Side-chain recognition in a nanobody designed against momilactone A synthase

The target was this sequence from a momilactone A synthase of the Pentapetalae: MSKSRLEGKVALVTGAASGIGEETVRLFAANGAFVVAADVQDGLGQQVVQSIGSEKVTYHHCDVRDEKQVEATVNYTLEKYGKLDILFSNAGIIGKDAAKYFEY

The starting binder was a nanobody (VHH) of 121 residues: EVQLVESGGGTVQPGGSLRLSCEVSGTISRIIMAGWDRQAPGKQRELVATIVNDNNRNYADSVKGRFAISRDKDKNTVYLEMNNLKPEDTAVYYCDVVAVLKGDNRLEHSWGQGTQVTVSS

Folding the sequences together gives this model.
Amino acid sequence: MSKSRLEGKVALVTGAASGIGEETVRLFAANGAFVVAADVQDGLGQQVVQSIGSEKVTYHHCDVRDEKQVEATVNYTLEKYGKLDILFSNAGIIGKDAAKYFEY
Amino acid sequence: EVQLVESGGGTVQPGGSLRLSCEVSGTISRIIMAGWDRQAPGKQRELVATIVNDNNRNYADSVKGRFAISRDKDKNTVYLEMNNLKPEDTAVYYCDVVAVLKGDNRLEHSWGQGTQVTVSS
Repeated sequence: MSKSRLEGKVALVTGAASGIGEETVRLFAANGAFVVAADVQDGLGQQVVQSIGSEKVTYHHCDVRDEKQVEATVNYTLEKYGKLDILFSNAGIIGKDAAKYFEY
Repeated sequence: EVQLVESGGGTVQPGGSLRLSCEVSGTISRIIMAGWDRQAPGKQRELVATIVNDNNRNYADSVKGRFAISRDKDKNTVYLEMNNLKPEDTAVYYCDVVAVLKGDNRLEHSWGQGTQVTVSS
């Protein structure tokens, strides 16, 4: 992938504090995206932000099973960056009402 | 360890259609991101289309409405459907993929060798 493939795009990644989610945050940021890293593991999520740089990545606590938290995370993303281009779900969606934010 | 093979290129008249395929082989568990770039003779390589996961698609302005990127999860294959082709679409088209390697959760970026598309009147 060229570094510019996602240039200027805004991504929300769930399950972002570890594993494939963390690596996806790194990939998207390296390709020019601004990324909201969403997870419940606050300490690990903040470490991901610190390792990449807070200009490209921010952390937001989000339990994806809770529709109110998903809505809050989407609203945070829209307020901070003005848009949401990419929603990367790292795990299956449990609540049906939350699914509208993950089937992009 | 991840291999990409493009196919589906060829020569077509203006207004015609082609479907490019990018077959991904190797020990992968999932494709995170895939795309198509192109390079015409004497020109810089340009980004054509990107798909993130299997649902988030982005296109260069010059191909919006004419090209469609998609995936077949069962075959680990990425497609580029090209419609209403124009002479300026003539280029070598390259597929690239970022995939998760089976067993170690690492991402690997791989490139294809390219397939020629020629649009001539």

Residues are numbered sequentially along each chain, without an antibody numbering scheme. Every structure and outcome described here came from computation, and no binding was measured.

The site combined a target helix bearing I20, E23, L27 and F28, a strand running from I86 to F88, and loop residues including R5, K9 and D85. In the starting model, the binder's D37, A49, T50 and D96 surrounded target R5, CDR1 and CDR2 reached the strand, and CDR3 lay along the helix. Each design was made from the current lead, initially the starting nanobody, and compared with it.

The first design replaced T with I at position 50, in CDR2, and predicted affinity was lower. The threonine had rested against target R5 and hydrogen-bonded to it. Isoleucine is also branched but has no hydroxyl, so the missing bond is a plausible cause, although the variant could not be placed reliably on the target.

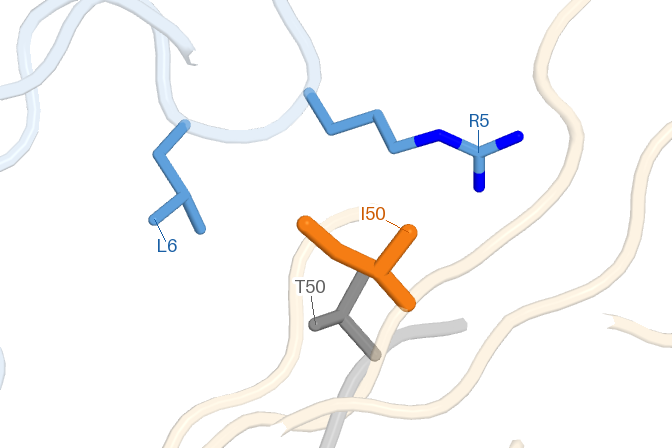
T to I at position 50 beside target R5 and L6, with the old side chain gray, the new one orange and target residues blue. Throughout, dashed lines are the polar contacts of just the one model drawn; a bond that most other predictions lack is treated as absent in the text.

With I to D at position 32 in CDR1 and V to I at position 98 in CDR3, the modelled interface deteriorated sharply. The original residues had touched target F88 and L27, respectively, and the variant had no dependable binding geometry. A charge against an aromatic ring or extra bulk against the helix could have been responsible.

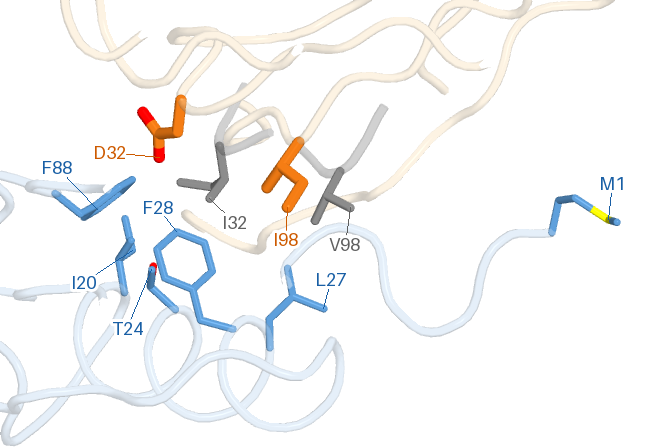
I to D at position 32 and V to I at position 98, with target L27, F28 and F88.

Replacing M with D at position 33 and A with L at position 34 was predicted to destabilize the complex severely. In CDR1, M33 had spanned target R5, L6 and L27, while A34 only grazed R5. The variant's placement was uncertain. Loss of the long nonpolar methionine and crowding by leucine were both possible explanations.

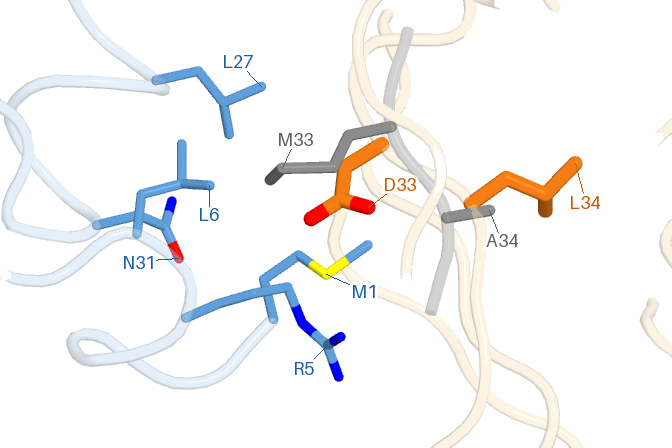
M to D at position 33 and A to L at position 34, overlaid on the earlier pose near target R5, L6 and L27.

H to F at position 109, in CDR3, gave much lower predicted affinity. The histidine had made no persistent contact with the target, yet the variant yielded no trustworthy arrangement of the two proteins. The contacts did not explain this result.

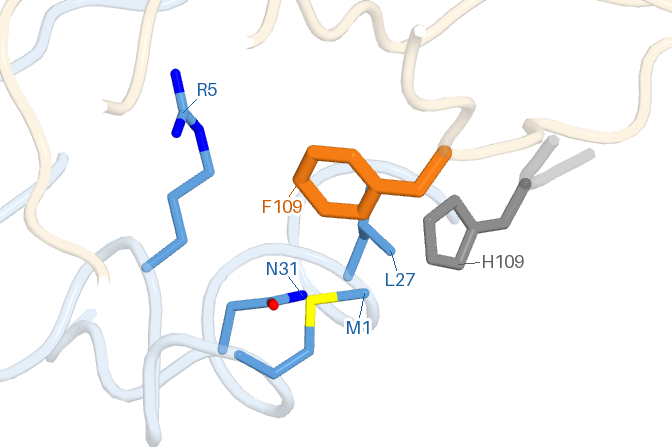
H to F at position 109, with target M1, R5, L27 and N31.

The next design combined I to F at position 32 with N to G at position 58, and the modelled interface became far poorer. I32 had leaned on target F88, and N58 in CDR2 had hydrogen-bonded to target K9. No reliable pose emerged. The ring may have been too large, and glycine offered no side chain to the lysine, but these effects could not be separated.

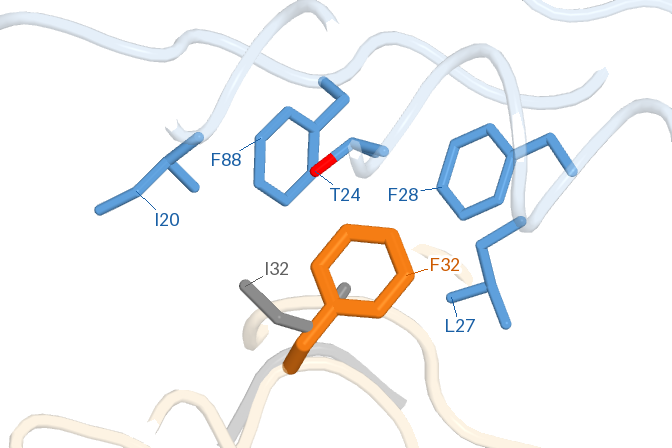
I to F at position 32, overlaid on the earlier pose near target L27, F28 and F88.

I to V at position 32, together with N to T at position 56 in CDR2, left predicted affinity essentially unchanged. Valine kept the contact with target F88 and also reached F28. Threonine, like asparagine, bonded to the backbone of target D85 and lay against I86. Binder N53 gained a hydrogen bond to the target L87 backbone and binder L107 reached I20, without net benefit. The starting nanobody remained the current lead.

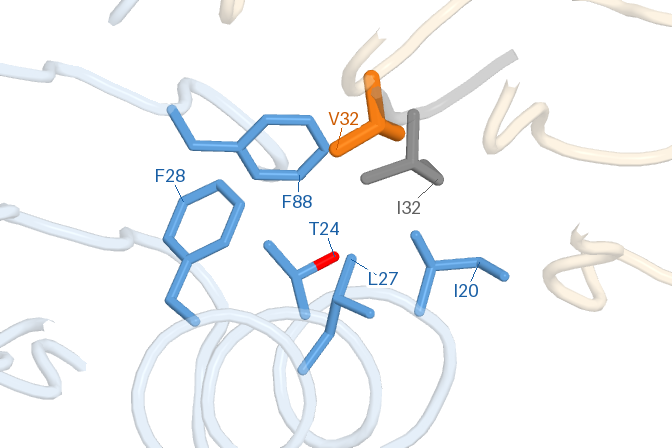
I to V at position 32, with target L27, F28 and F88.

N to E at position 53 in CDR2 and V to T at position 98 were together predicted to stabilize the complex. The new residues kept their predecessors' partners, target F88 and L27, respectively, and binder N105 gained a contact with target G19. Threonine has nearly the shape of valine, which may explain its fit, but the contacts did not reveal which replacement helped. This design became the current lead.

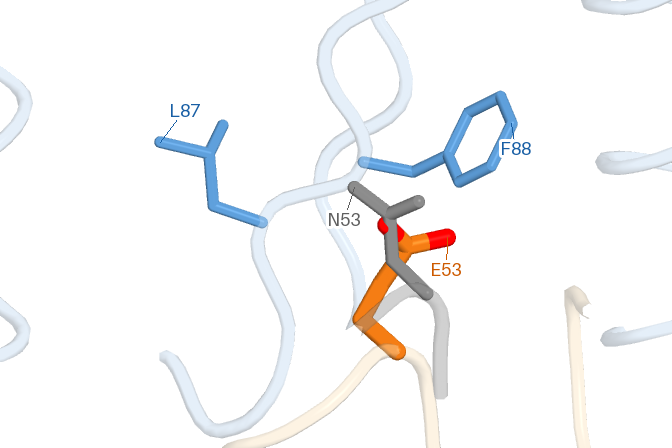
N to E at position 53, beside target L87 and F88.

After T to D at position 50, the modelled interface deteriorated. A salt bridge to target R5 took the place of the hydrogen bond, but binder A49 lost its backbone bond to R5 and binder L47 lost contact with target K3. Another carboxylate near an arginine already served by acidic residues may have disturbed the surrounding arrangement.

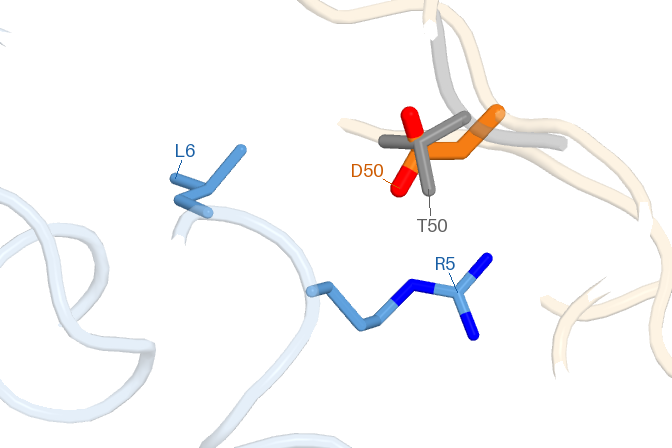
T to D at position 50, beside target R5 and L6.

N to D at position 58 raised predicted affinity. In the current lead, the asparagine merely lay against target K9, whereas aspartate kept that contact and added a salt bridge. The two side chains are almost the same size, so the gain probably came from complementing the lysine's charge. The replacement was carried forward.

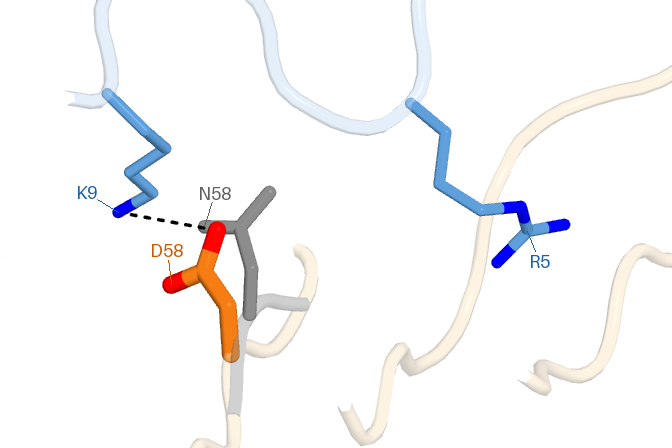
N to D at position 58, with target R5 and K9.

N to G at position 55, in CDR2, made no appreciable difference to predicted affinity. Neither residue held a steady contact with the target. The neighbouring binder D54 gained contacts with target I86 and L87, including a hydrogen bond to the L87 backbone, perhaps because glycine loosened the loop. The replacement was not retained.

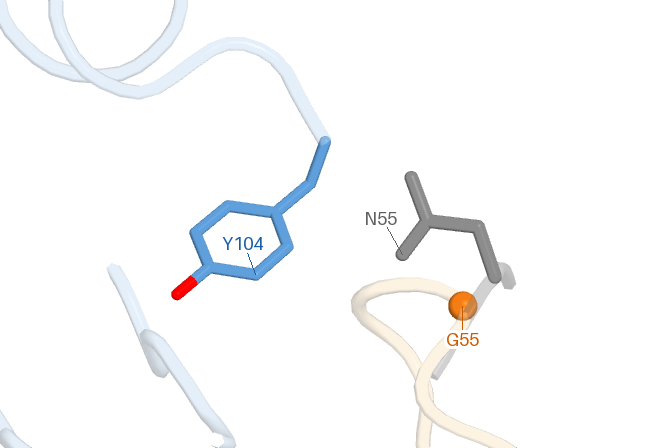
N to G at position 55, with target Y104.

A design with T to V at position 50 and N to V at position 55 had lower predicted affinity. V50 only brushed target R5 and L6, and both the hydrogen bond from position 50 and the backbone bond from binder A49 to R5 disappeared. Position 55 still had no steady partner. Its influence could not be excluded, but the isoleucine, aspartate and valine variants together suggested that position 50 suited a small, neutral hydrogen-bonding group.

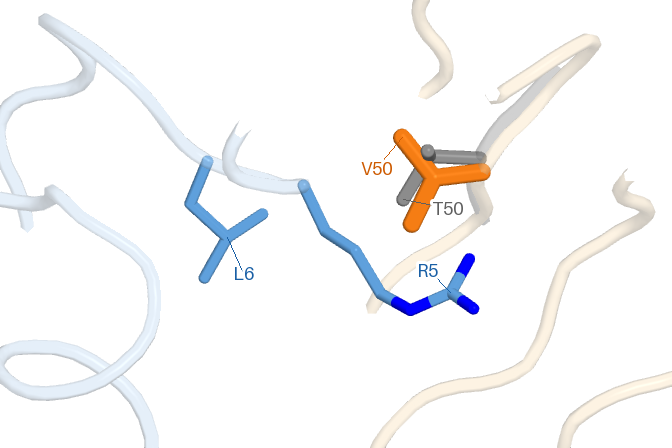
T to V at position 50, beside target R5 and L6.

With N to H at position 105, in CDR3, the modelled interface was about as good as before. Both side chains lay against target G19 and I20, suggesting that this spot accepted either polar group. The current lead kept its asparagine.

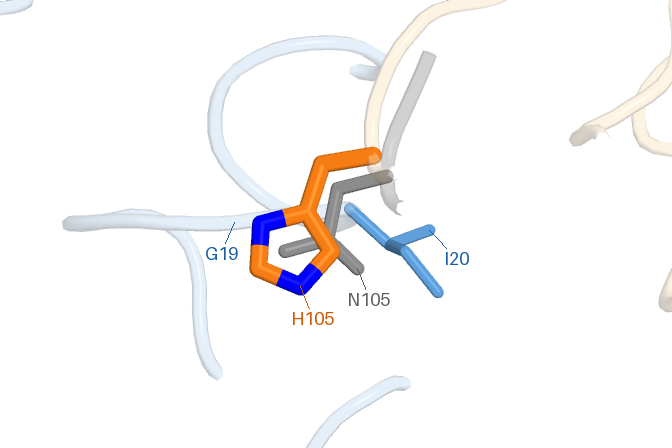
N to H at position 105, beside target G19 and I20.

Pairing I to V at position 32 with L to Y at position 107 in CDR3 was predicted to destabilize the complex. Valine retained target F28 and F88 but lost L27, which isoleucine reached in the current lead. Tyrosine kept leucine's contacts with target E23 and L27 and added a hydrogen bond to T24. Since valine had been tolerated in an earlier pair, the bulky ring was a reasonable suspect, though it was never tested alone.

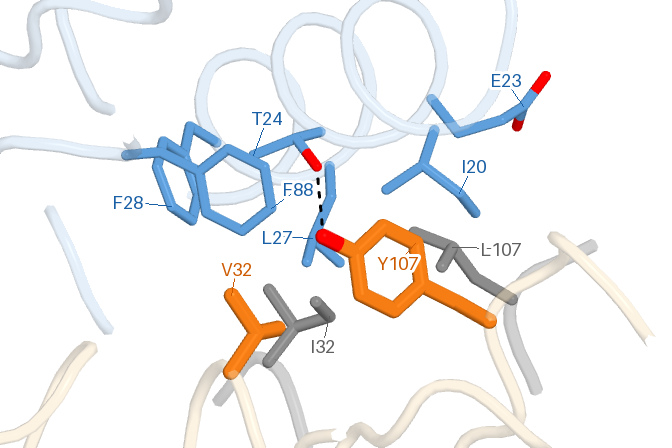
L to Y at position 107 and I to V at position 32, with target E23, T24, L27, F28 and F88.

Predicted affinity fell steeply with D to R at position 96 and T to I at position 98, both in CDR3. D96 had lain at the fringe of target M1 and R5, and T98 against L27. The variant could not be positioned with confidence. Arginine may have been repelled by R5, but isoleucine at 98 had also appeared in an earlier unfavorable pair and could have contributed.

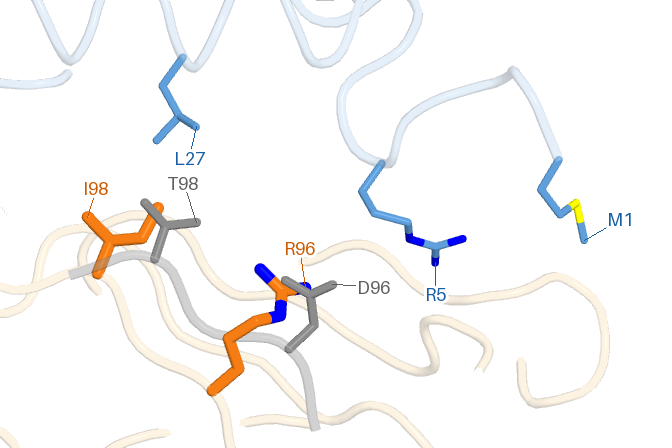
D to R at position 96 and T to I at position 98, with target M1, R5 and L27.

The modelled interface improved with N to T at position 56 and V to A at position 100 in CDR3. Threonine kept the contact with target I86 and made a hydrogen bond to the D85 backbone, which asparagine lacked in the current lead. Alanine largely withdrew from target I20. Elsewhere, binder R30 bonded to target N90, and binder D54 met I86 and bonded to the L87 backbone. Closer engagement of the strand may have helped, but threonine had brought no gain in its earlier pairing, and neither replacement could be credited alone. Both were carried forward.

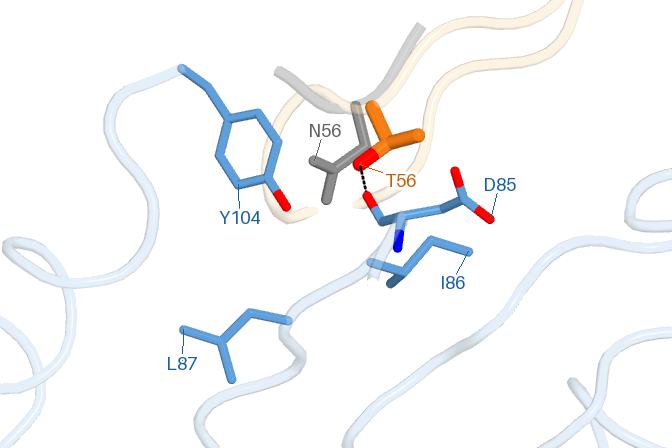
N to T at position 56, with target D85, I86, L87 and Y104.

R to Y at position 30, in CDR1, gave higher predicted affinity. Tyrosine gave up arginine's hydrogen bond to target N90 but stayed against F88, and binder L107 gained contact with target I20. An aromatic ring probably suited the phenylalanine better than a flexible, charged chain did. This design became the current lead.

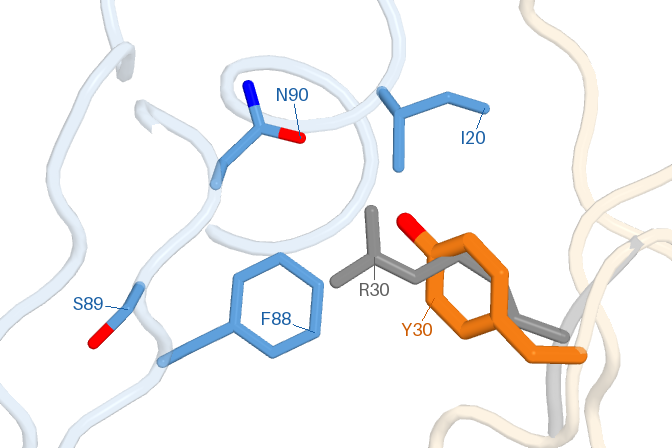
R to Y at position 30, with target I20, F88, S89 and N90.

T to R at position 56 with A to V at position 100 was predicted to destabilize the complex markedly. Arginine still bonded to the target D85 backbone but left I86 for F102, while valine restored contact with target I20. Binder I32 exchanged target F28 for T24, and binder N105 gained I20 as L107 lost it. The bond to D85 was apparently insufficient when the surrounding fit shifted, whichever replacement caused the shift.

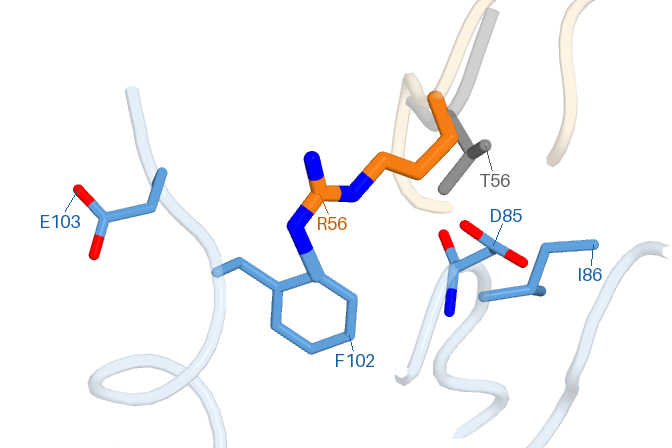
T to R at position 56, with target D85, I86, F102 and E103.

With V to I at position 52 in CDR2 and D to K at position 96, predicted affinity was far lower. Isoleucine kept target I86 but lost F28. D96 formed a salt bridge with target R5 in the current lead, and lysine put a like charge there instead. Repulsion would also fit the earlier arginine variant, although both designs included a second replacement.

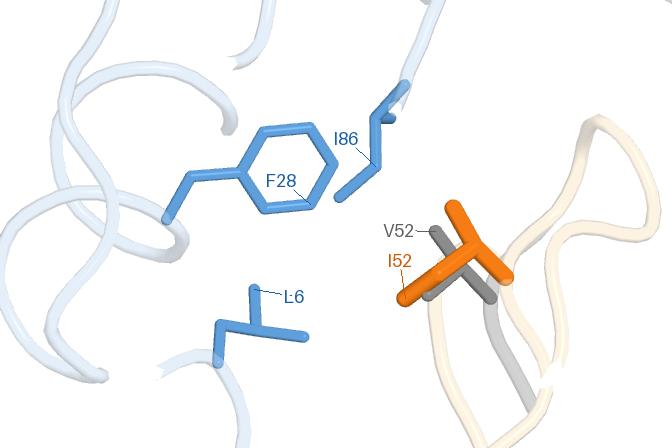
V to I at position 52, with target L6, F28 and I86.

T to I at position 56 caused a large deterioration of the modelled interface. Isoleucine still touched target I86 but could not hydrogen-bond to the D85 backbone. Binder D54 also lost its contacts with I86 and L87, including the backbone bond. The threonine hydroxyl therefore seemed to help hold this part of CDR2 against the strand.

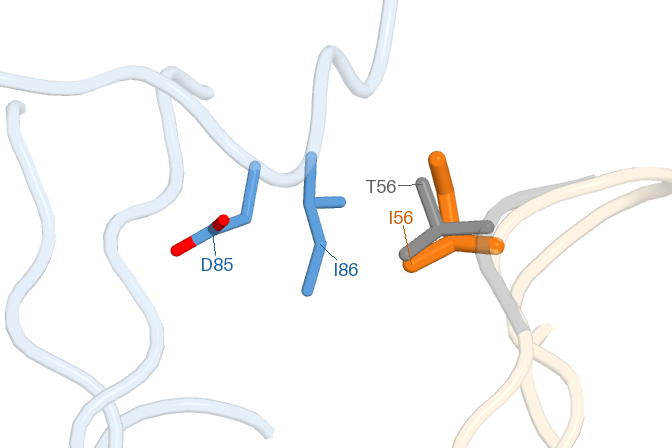
T to I at position 56, beside target D85 and I86.

The best design overall was the one that introduced Y30, and it also carried E53, T56, D58, T98 and A100. Its interface was modelled with confidence, and its predicted affinity was much higher than that of the starting nanobody.

Its sequence was: EVQLVESGGGTVQPGGSLRLSCEVSGTISYIIMAGWDRQAPGKQRELVATIVEDNTRDYADSVKGRFAISRDKDKNTVYLEMNNLKPEDTAVYYCDVTAALKGDNRLEHSWGQGTQVTVSS

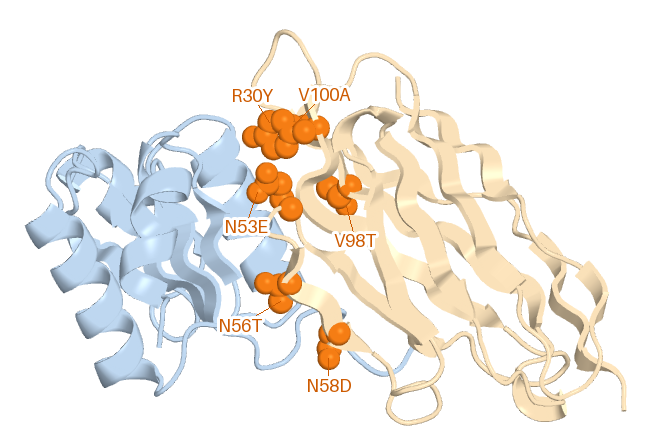
The whole final complex, with the target pale blue, the binder pale orange and side chains that differ from the start as orange spheres.

The predictions favored a binder that met the target's basic loop residues with precisely placed polar groups. Target R5 was held by binder D37 and D96, the A49 backbone and the neutral hydroxyl of T50, while target K9 was better served by aspartate than asparagine at position 58. Along the strand, the favored arrangement had a compact hydrogen-bonding residue at 56 reaching the D85 backbone, supported by D54 at the L87 backbone.

On the nonpolar surface, the models favored an aromatic residue at binder position 30 against target F88, with aliphatic I32, M33, V52 and L107 covering L6, I20, L27, F28 and I86. E53 and the small T98 and A100 belonged to favorable pairs, with their separate contributions unresolved. The predictions argued against nonpolar residues at 50 or 56, an acid at 50, and phenylalanine at 109. With less certainty, because the replacements came in pairs, they also disfavored positive charge at 96, acids at 32 or 33, and extra bulk at 32, 34, 52, 56, 98, 100 or 107.